Stepwise replacements in a nanobody modelled against RsfS

The target is the bacterial ribosomal silencing factor RsfS, with the sequence: MQDTRDILKLVAETLQEKKGSDIMILEVKDLTLITDYFVIATGNSRIQVQALARHVEEKLEEQGIRPFRVEGLQEAQWVLMDYGTVVVHIFLPEQRQYYNLERLWGDARVITDLIDPV

The starting nanobody, numbered sequentially rather than by an antibody scheme, is: QVQLVETGGGLVQPGGSLKLSCAASGSISSFYLLGWYRQAPGKQRELVATMLLGAFIYSEDSVKGRFTISRDNAKNTVYLQMNSLKPEDTAVYYCNAVRLSYGVDEYWGQGTQVTVSS

Computed backbone of the complex, before any changes:
């Protein structure tokens, strides 16, 4: 998969299928040079955070896509999965509120067309 | 275990400049967030500037255009260049670093006082 949009779609679909909550996609390419998109999601337990991360990794690997790195998976308070143009963040609720990455990117565009309506 | 030590604070006249340094006892290249916070008397600690993934830079609106965060990986040091200082910039300035490994490792320095006064 060579299209960033395809990566975003697979990640968003997987997180939704596995019941991740508060899924948000932020377009940051105009704000930084490191990546183009953040995908942010919440799992309600350490086990769910780990499961969300592993399912994302499995789904992308089925398409031949491996992350440059995955951090934080063992304790699963904040998992970071770096796919280059897409960086996935999966938090426990308390860490999501504390680090509040959305606030840091207040000018970022929110991508809504890949997230099913509630 | 990482120790953070801030230096460079002091007394400065309005309109002046200071450069704060935060020396780390270990490599800073592994930290996802490197940042500067400040706390004025009687107020809550607030974010001043942060650097995500070593390159993405965010500054609060009140300091945008005046303060610049940077780093030197070879010296394991994070900097805050503060220009056009105002009396409302008076505070204790704290260095912060966050790393993901097993979990979330967050470190704070002891702080350095900045006083902007005639």
């Amino acid at each position: 998969m060579q299209d960033t949009r395809d990566i975003l779609k697979l990640v968003a679909e997987t997180l939704q299928e596995k019941k991740g909550s508060d899924i948000m996609i932020l377009e940051v390419k105009d704000l930084t040079l490191i990546t183009d998109y953040f995908v942010i999601a919440t799992g309600n337990s350490r086990i769910q955070v780990q499961a969300l991360a592993r399912h994302v990794e499995e789904k992308l690997e089925e398409q031949g896509i491996r992350p440059f790195r995955v951090e934080g998976l063992q304790e699963a308070q904040w998992v970071l999965m770096d796919y280059g143009t897409v960086v996935v963040h999966i938090f426990l609720p308390e860490q999501r509120q504390y680090y509040n990455l959305e606030r840091l990117w207040g000018d970022a565009r929110v991508i809504t067309d890949l997230i099913d309506p509630v | 275990q990482v120790q953070l030590v801030e230096t460079g604070g002091g007394l400065v006249q309005p309109g002046g400049s200071l450069k704060l340094s935060c020396a780390a006892s270990g490599s800073i290249s592994s930290f996802y967030l490197l940042g500067w916070y400040r706390q004025a008397p009687g107020k809550q600690r607030e974010l001043v500037a942060t650097m995500l993934l070593g390159a993405f830079i965010y500054s609060e609106d009140s300091v945008k255009g005046r303060f610049t965060i940077s780093r030197d990986n070879a010296k394991n040091t994070v900097y805050l260049q503060m220009n056009s200082l105002k009396p409302e910039d008076t505070a204790v300035y704290y260095c912060n670093a966050v790393r993901l490994s097993y979990g979330v490792d967050e470190y704070w320095g002891q702080g350095t006082q900045v006083t902007v006064s005639s």

No measurement enters this document; every structure and every effect on binding is a prediction.

The starting nanobody serves as the initial template, meaning the best design so far. The first step replaces F with R at position 56, in CDR2, where the phenylalanine lies against target L31, T32 and W105. The likely effect is that binding gets weaker. The variant cannot be placed reliably on the target, so its contacts are unknown, but a charged side chain is presumably a poor substitute for a ring on this largely nonpolar patch. The template is unchanged.

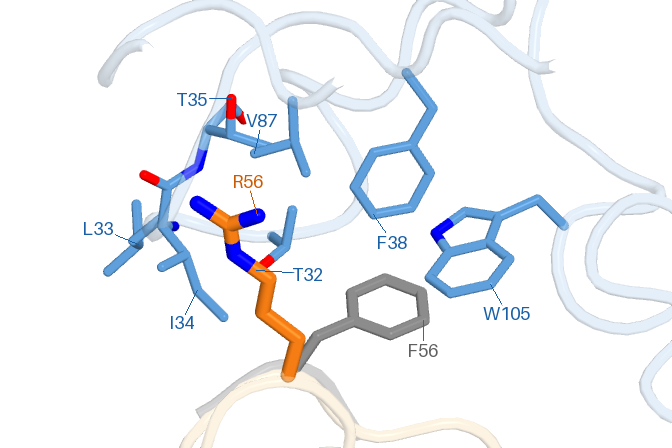
F to R at position 56, overlaid on the template's pose, with the old side chain gray, the new one orange and target residues, including T32, I34 and W105, blue. Here and below, any dashes link polar atoms that lie close in one sampled model; the description keeps to bonds found in a majority of the models.

The second step combines Y to A at position 58, V to E at 104 and E to S at 106. In the template, Y58 touches target L104, V104 meets target W78 and Y99, and E106 rests on and hydrogen bonds to target Y98. If these replacements are built in, the target is predicted to find the nanobody a much looser partner. No dependable pose emerges. Removing a ring and putting a charge against aromatic residues could both be costly, though their effects cannot be separated. The set is discarded.

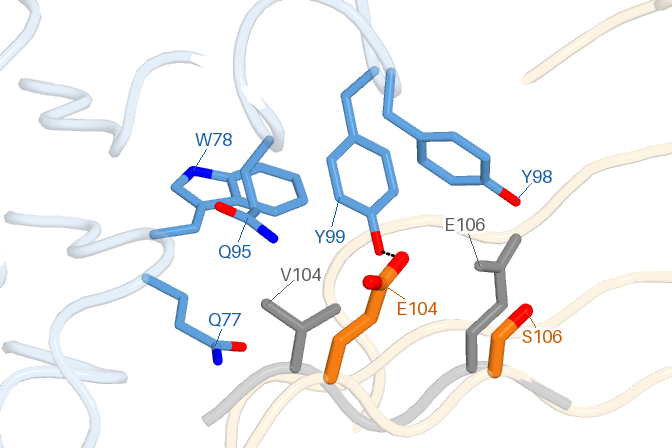
V to E at position 104 and E to S at 106, with target W78, Y98 and Y99.

The third step makes L to I at position 52, Y to I at 102 and G to S at 103. Binder L52 contacts target F38 and W105, while in CDR3, Y102 lies along target Q74 and E75, with a backbone hydrogen bond to the latter, and G103 grazes target E75. Carrying these replacements, the binder is expected to attach less firmly, and the template stays. The variant's placement is uncertain. Isoleucine branches close to the backbone and serine allows fewer conformations than glycine, so either loop might be strained.

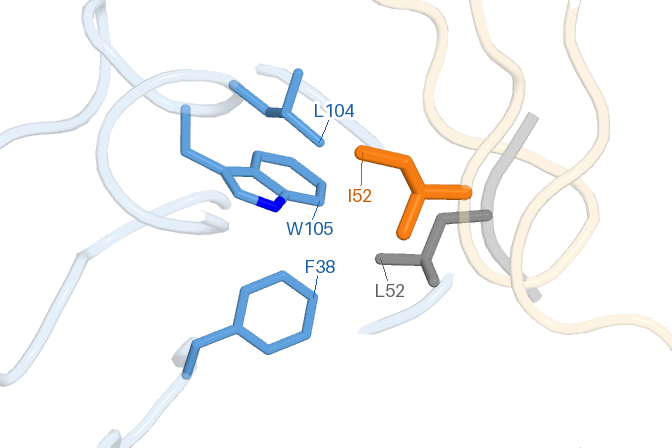
L to I at position 52, with target F38, L104 and W105.

The fourth step pairs L to A at position 33, in CDR1, with L to Y at 100, in CDR3. Both leucines touch target W78; the first also reaches target Y99, and the second target E71 and L80. The computed result is much weaker binding, with no trustworthy pose. Alanine may leave a gap beside the tryptophan, and tyrosine may crowd it. Neither is kept.

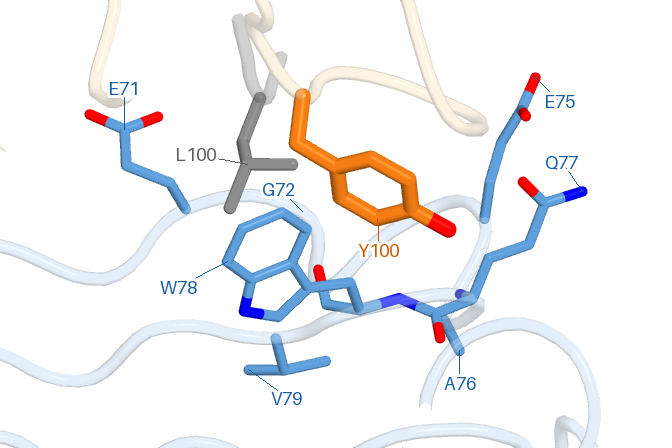
L to Y at position 100, overlaid on the template's pose, with target E71, G72 and W78.

The fifth step is L to Y at position 52, where the leucine sits against target F38 and W105. The binder with this replacement is predicted to outbind the template. Tyrosine retains those contacts, extends to target I34, H89 and L104, and hydrogen bonds to H89. Binder L33 also gains contact with target L101. The ring probably fills a hydrophobic recess more completely while its hydroxyl finds a polar partner. This variant becomes the template.

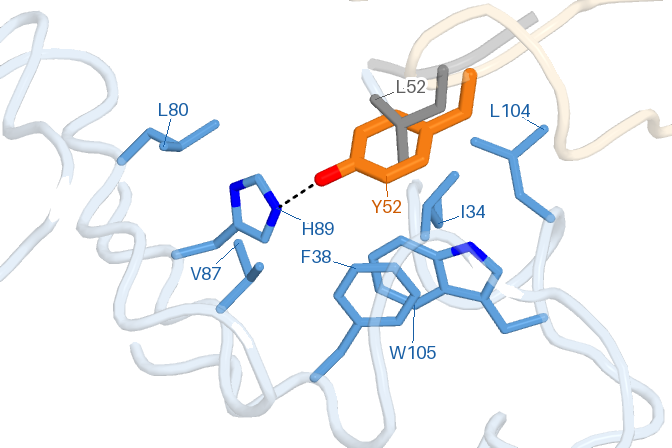
L to Y at position 52, with target I34, F38, H89, L104 and W105.

The sixth step joins F to L at position 56 with E to W at 106. Binder F56 now covers target L31, T32, L104 and W105, and E106 hydrogen bonds to target Y98 and Y99. Relative to the template, the pair makes a far poorer predicted binder and is dropped. The modelled complex is too uncertain to interpret, but leucine offers less flat surface than phenylalanine, and tryptophan cannot accept hydrogen bonds as a carboxylate does.

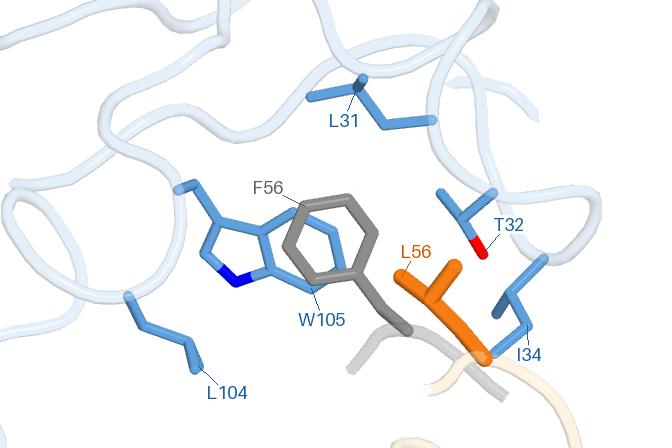
F to L at position 56, with target L31, T32, L104 and W105.

The seventh step introduces L to W at position 33, L to W at 100 and V to H at 104. All the original side chains gather around target W78, with binder L33 and V104 also touching target Y99, L33 reaching target L101, and L100 meeting target E71 and L80. The likely effect is that binding gets much weaker. No reliable pose is found, perhaps because the bulky rings overfill a space suited to aliphatic side chains. The template is retained.

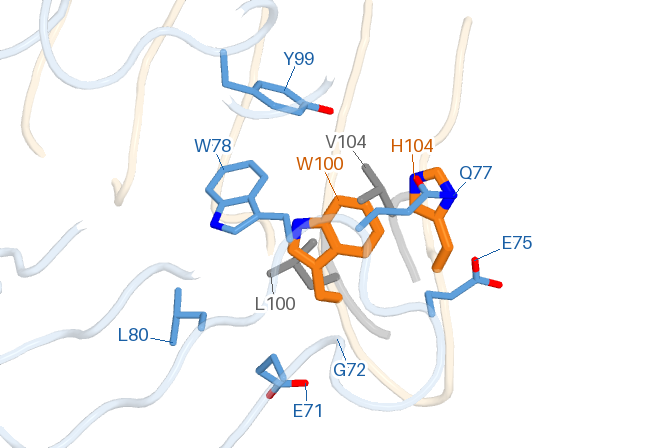
L to W at position 100 and V to H at 104, with target E71, W78, L80 and Y99.

The eighth step is V to I at position 104, where the valine rests on target W78 and Y99. With this replacement, the target is expected to find the nanobody an essentially unchanged partner. Isoleucine touches the same residues, while binder F56 loses contact with target T32. The site appears to accommodate an extra carbon without rewarding it, and the template keeps valine.

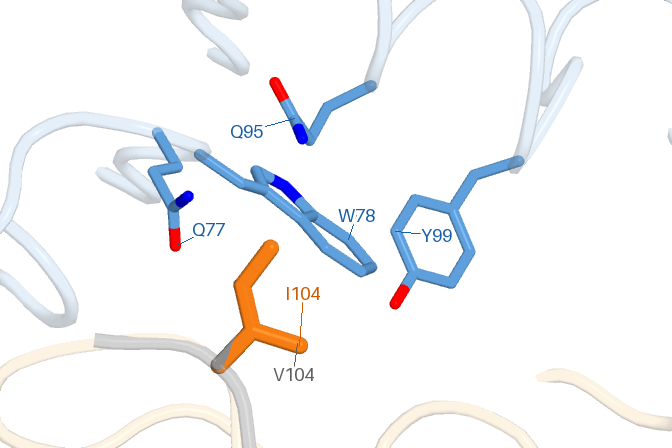
V to I at position 104, with target Q77, W78 and Y99.

The ninth step makes Y to D at position 32, Y to I at 52 and Y to A at 58. Binder Y32 hydrogen bonds to target E71 and touches L80, binder Y52 occupies the recess by target F38 and H89, and binder Y58 leans on target R103. Carrying all three, the binder is predicted to attach far less firmly, and the set is rejected. Its position on the target is unresolved. Aspartate could be repelled by E71, and isoleucine cannot bond to H89, but neither explanation is isolated.

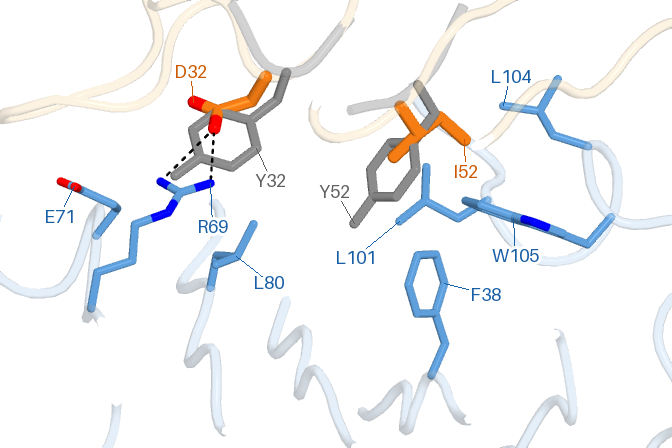
Y to I at position 52 and Y to D at 32, with target F38, R69, E71 and W105.

The tenth step combines Y to V at position 52 with Y to L at 58. The first tyrosine contacts target I34, F38, H89, L104 and W105, and the second target R103. Computed for this pair is much weaker binding, without a credible pose. Valine is probably too short to fill the recess or reach the histidine, and the leucine may add to the loss. Both tyrosines stay.

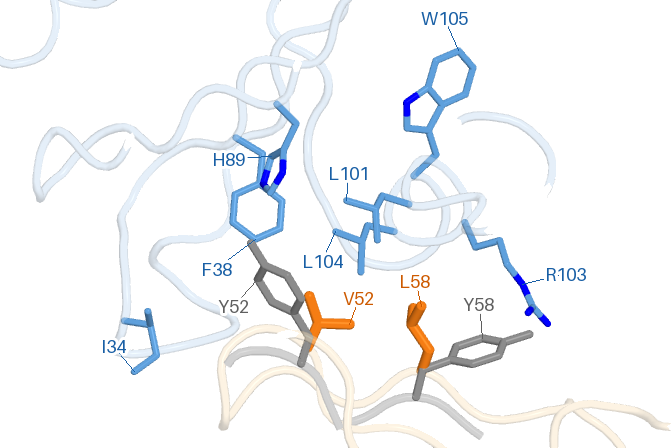
Y to V at position 52 and Y to L at 58, with target F38, H89, R103 and W105.

The eleventh step makes V to A at position 98 and E to Q at 106. Binder V98 touches target Y99, and E106 hydrogen bonds to target Y98 and Y99. The binder with these replacements is predicted to fall far short of the template and is set aside. No pose can be trusted. Alanine would cover less of the tyrosine ring, and a neutral amide usually accepts hydrogen bonds less strongly than a carboxylate; either could matter.

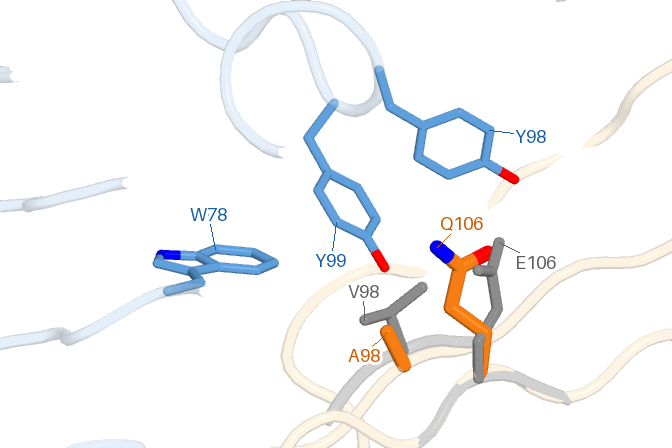
E to Q at position 106 and V to A at 98, overlaid on the template's pose, with target W78, Y98 and Y99.

The twelfth step is G to L at position 103, a residue that only brushes target G72 and E75. Relative to the template, this makes a much poorer predicted binder, with no settled placement. Lost contacts hardly explain so large an effect. More plausibly, CDR3 needs a backbone conformation that glycine permits, or has no room for a side chain here. Glycine is kept.

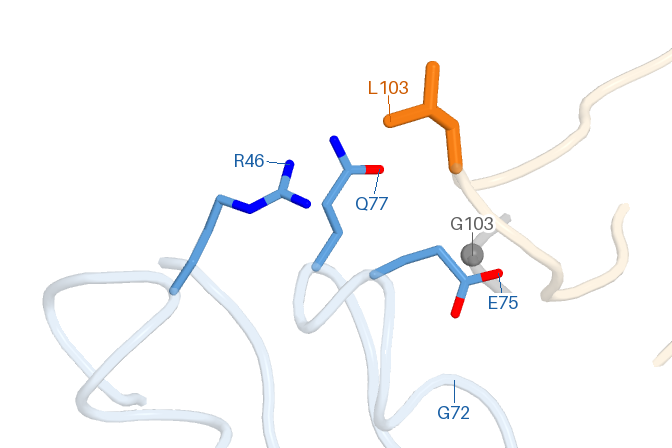
G to L at position 103, with target R46, G72, E75 and Q77.

The thirteenth step introduces Y to R at position 52, F to R at 56 and S to F at 101. Both original rings contact target L104 and W105, among others, and binder S101 forms a backbone hydrogen bond with target G72. The likely effect is that binding gets much weaker, so the template stands. The pose is indeterminate. Positive charges on the hydrophobic patch are a plausible cause, in keeping with the first step, although the new phenylalanine may contribute.

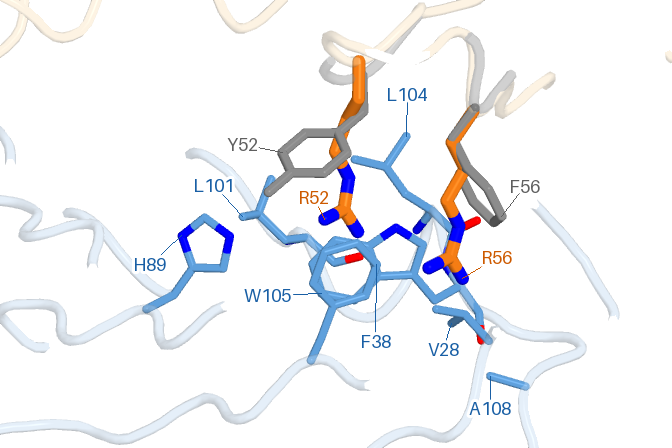
Y to R at position 52 and F to R at 56, overlaid on the template's pose, with target F38, H89, L104 and W105.

The fourteenth step is Y to Q at position 32, where the tyrosine lies against target E71 and L80 and hydrogen bonds to E71. With this replacement built in, the target is predicted to find the nanobody a tighter partner. Glutamine makes only glancing contact with target R69, W78 and L80, so the contacts do not explain the gain. A slimmer neutral side chain may simply sit more easily beside the charged residues. This variant becomes the template.

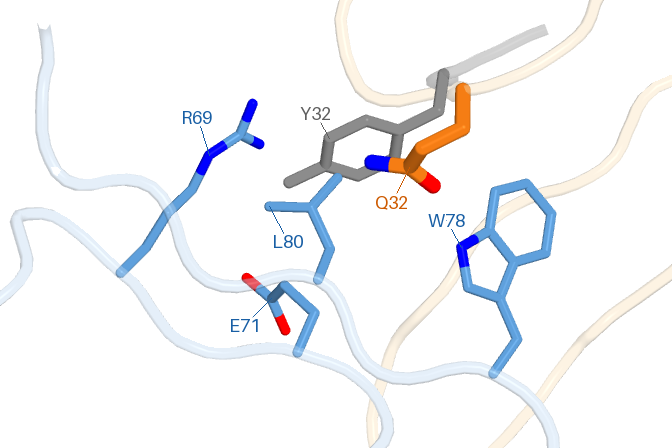
Y to Q at position 32, with target R69, E71, W78 and L80.

The fifteenth step is Y to W at position 58, where the tyrosine now touches target R103 and L104. Carrying it, the binder is expected to attach with about equal firmness. Tryptophan has the same neighbours, and binder Y102 gains a backbone hydrogen bond with target Q74. Either ring seems adequate on this surface, and the template keeps tyrosine.

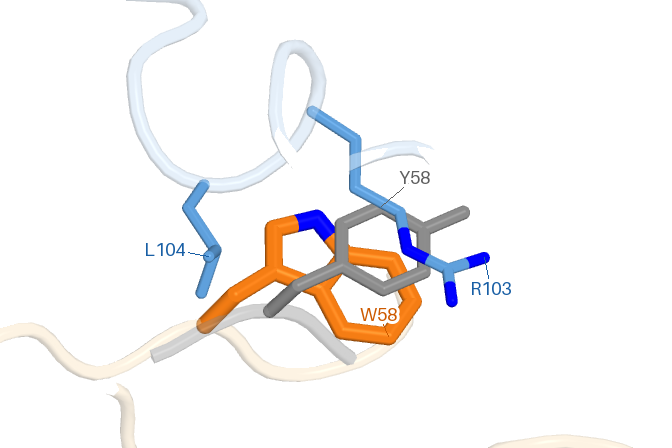
Y to W at position 58, with target R103 and L104.

The sixteenth step pairs F to Y at position 56 with L to Q at 100. The phenylalanine contacts target L31, T32, I34, L104 and W105, and the leucine target E71, W78 and L80. The computed outcome is much weaker binding. Binder Y56 hydrogen bonds to the backbone of target L104 but leaves L31 and I34, while binder Q100 bonds to the backbone of target W78 but leaves L80. The backbone bonds from binder S101 to target G72 and from binder Y102 to target E75 also disappear. The new polar contacts apparently cannot repay the lost packing and loop pairing, and neither replacement is adopted.

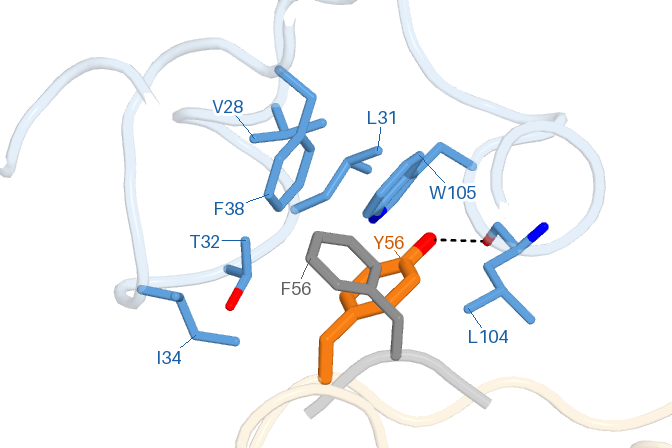
F to Y at position 56, with target L31, T32, I34, L104 and W105.

The seventeenth step makes L to Q at position 53 and Y to R at 102. Binder L53 touches target I34, and Y102 rests on target Q74 while its backbone bonds to target E75. The binder with these replacements is predicted to outbind the template. Q53 hydrogen bonds to target R69, R102 preserves the tyrosine's contacts, and framework E60 regains a salt bridge with target R103 that the starting design had. Arginine may suit the nearby acidic E75, although no salt bridge appears there and neither replacement can be credited alone. Both enter the template.

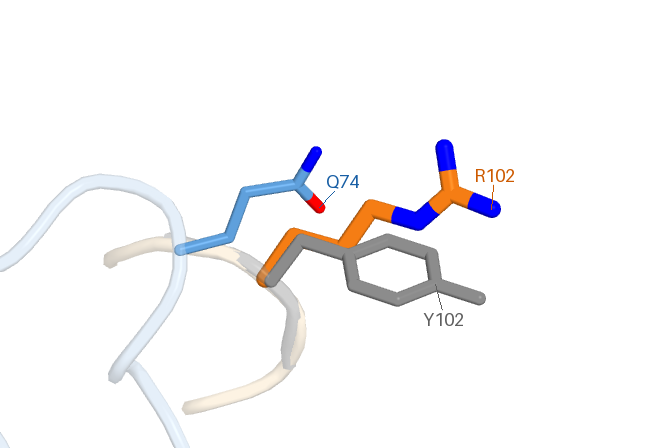
Y to R at position 102, with target Q74.

The eighteenth step combines Y to I at position 52 with L to G at 100. The tyrosine contacts target I34, F38 and W105 and bonds to H89, while the leucine meets target E71, W78 and L80. Relative to the template, the pair gives a far poorer predicted binder and is discarded. No convincing pose remains, probably because packing is stripped from both hydrophobic regions at once.

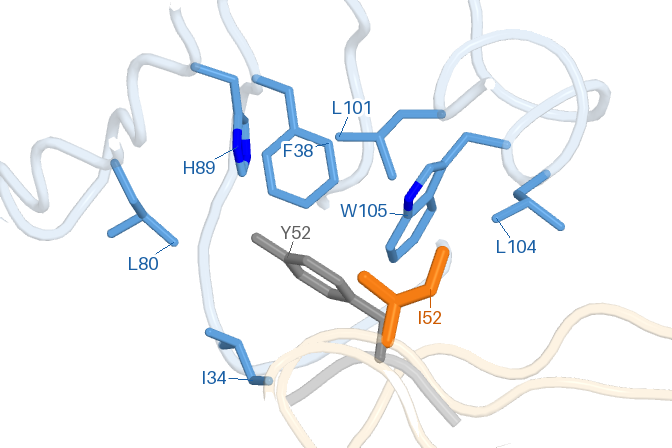
Y to I at position 52, with target I34, F38, H89 and W105.

The nineteenth step makes Q to N at position 32, V to I at 104 and E to D at 106. In the template, Q32 touches target L80, V104 lies on target W78 and Y99, and E106 contacts and hydrogen bonds to target Y98. The likely effect is that binding gets stronger. Binder N32 hydrogen bonds to target E71, I104 adds contact with target Q77, and D106 bonds to target Y99 instead, while binder Q53 loses its bond to target R69. Isoleucine alone made no clear difference in an earlier template, so the gain may come from the shorter polar side chains or from the combination. All three are kept.

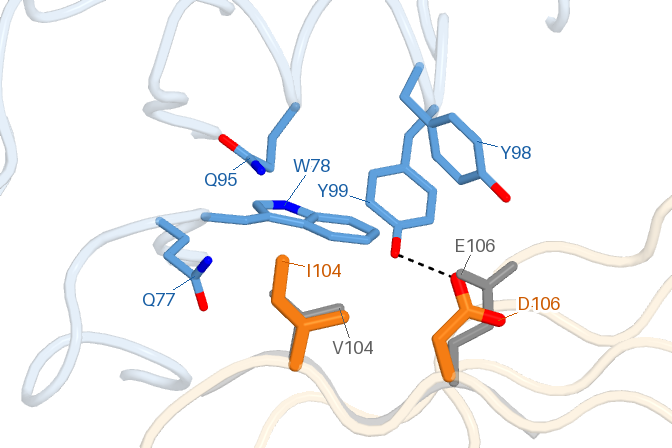
V to I at position 104 and E to D at 106, with target Q77, W78, Y98 and Y99.

This variant is the best design overall, with a confidently modelled interface and far better predicted binding than the start. It carries N32, Y52, Q53, R102, I104 and D106, and its sequence is: QVQLVETGGGLVQPGGSLKLSCAASGSISSFNLLGWYRQAPGKQRELVATMYQGAFIYSEDSVKGRFTISRDNAKNTVYLQMNSLKPEDTAVYYCNAVRLSRGIDDYWGQGTQVTVSS

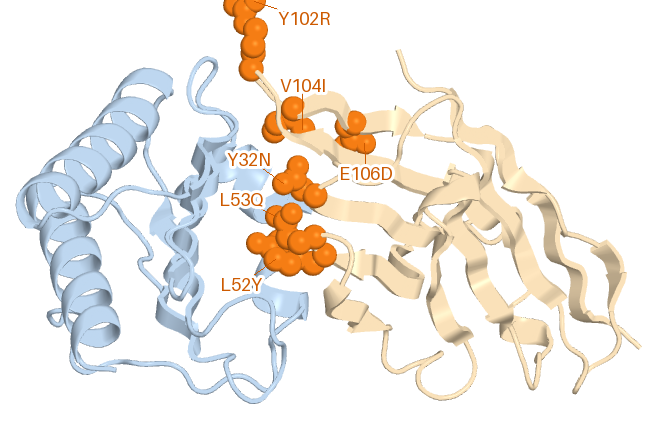
The whole final complex, with the target pale blue, the binder pale orange and the side chains that differ from the start as orange spheres.

The predictions favor a binder that covers two hydrophobic regions of RsfS. Around target I34, F38, L104 and W105, they favor rings from CDR2: tyrosine at position 52, which also bonds to target H89, phenylalanine at 56, and tyrosine or tryptophan at 58. Around target W78, L80 and Y99, they favor moderately sized aliphatic side chains: leucine at 33 and 100, valine at 98, and valine or isoleucine at 104. At the margins, the favored designs have a neutral amide at 32 near target E71 and a carboxylate at 106 beside the target tyrosines. They also have glutamine at 53 with arginine at 102, and keep the backbone bonds from binder residues 101 and 102 to target G72 and E75.

The clearest things to avoid are arginine at 56 and leucine in place of glycine at 103, each predicted to weaken binding on its own. The models also disfavor charging, shrinking or greatly enlarging the favored hydrophobic side chains, and trading their packing for new hydrogen bonds, although that evidence comes from combined replacements and is less certain for any single position.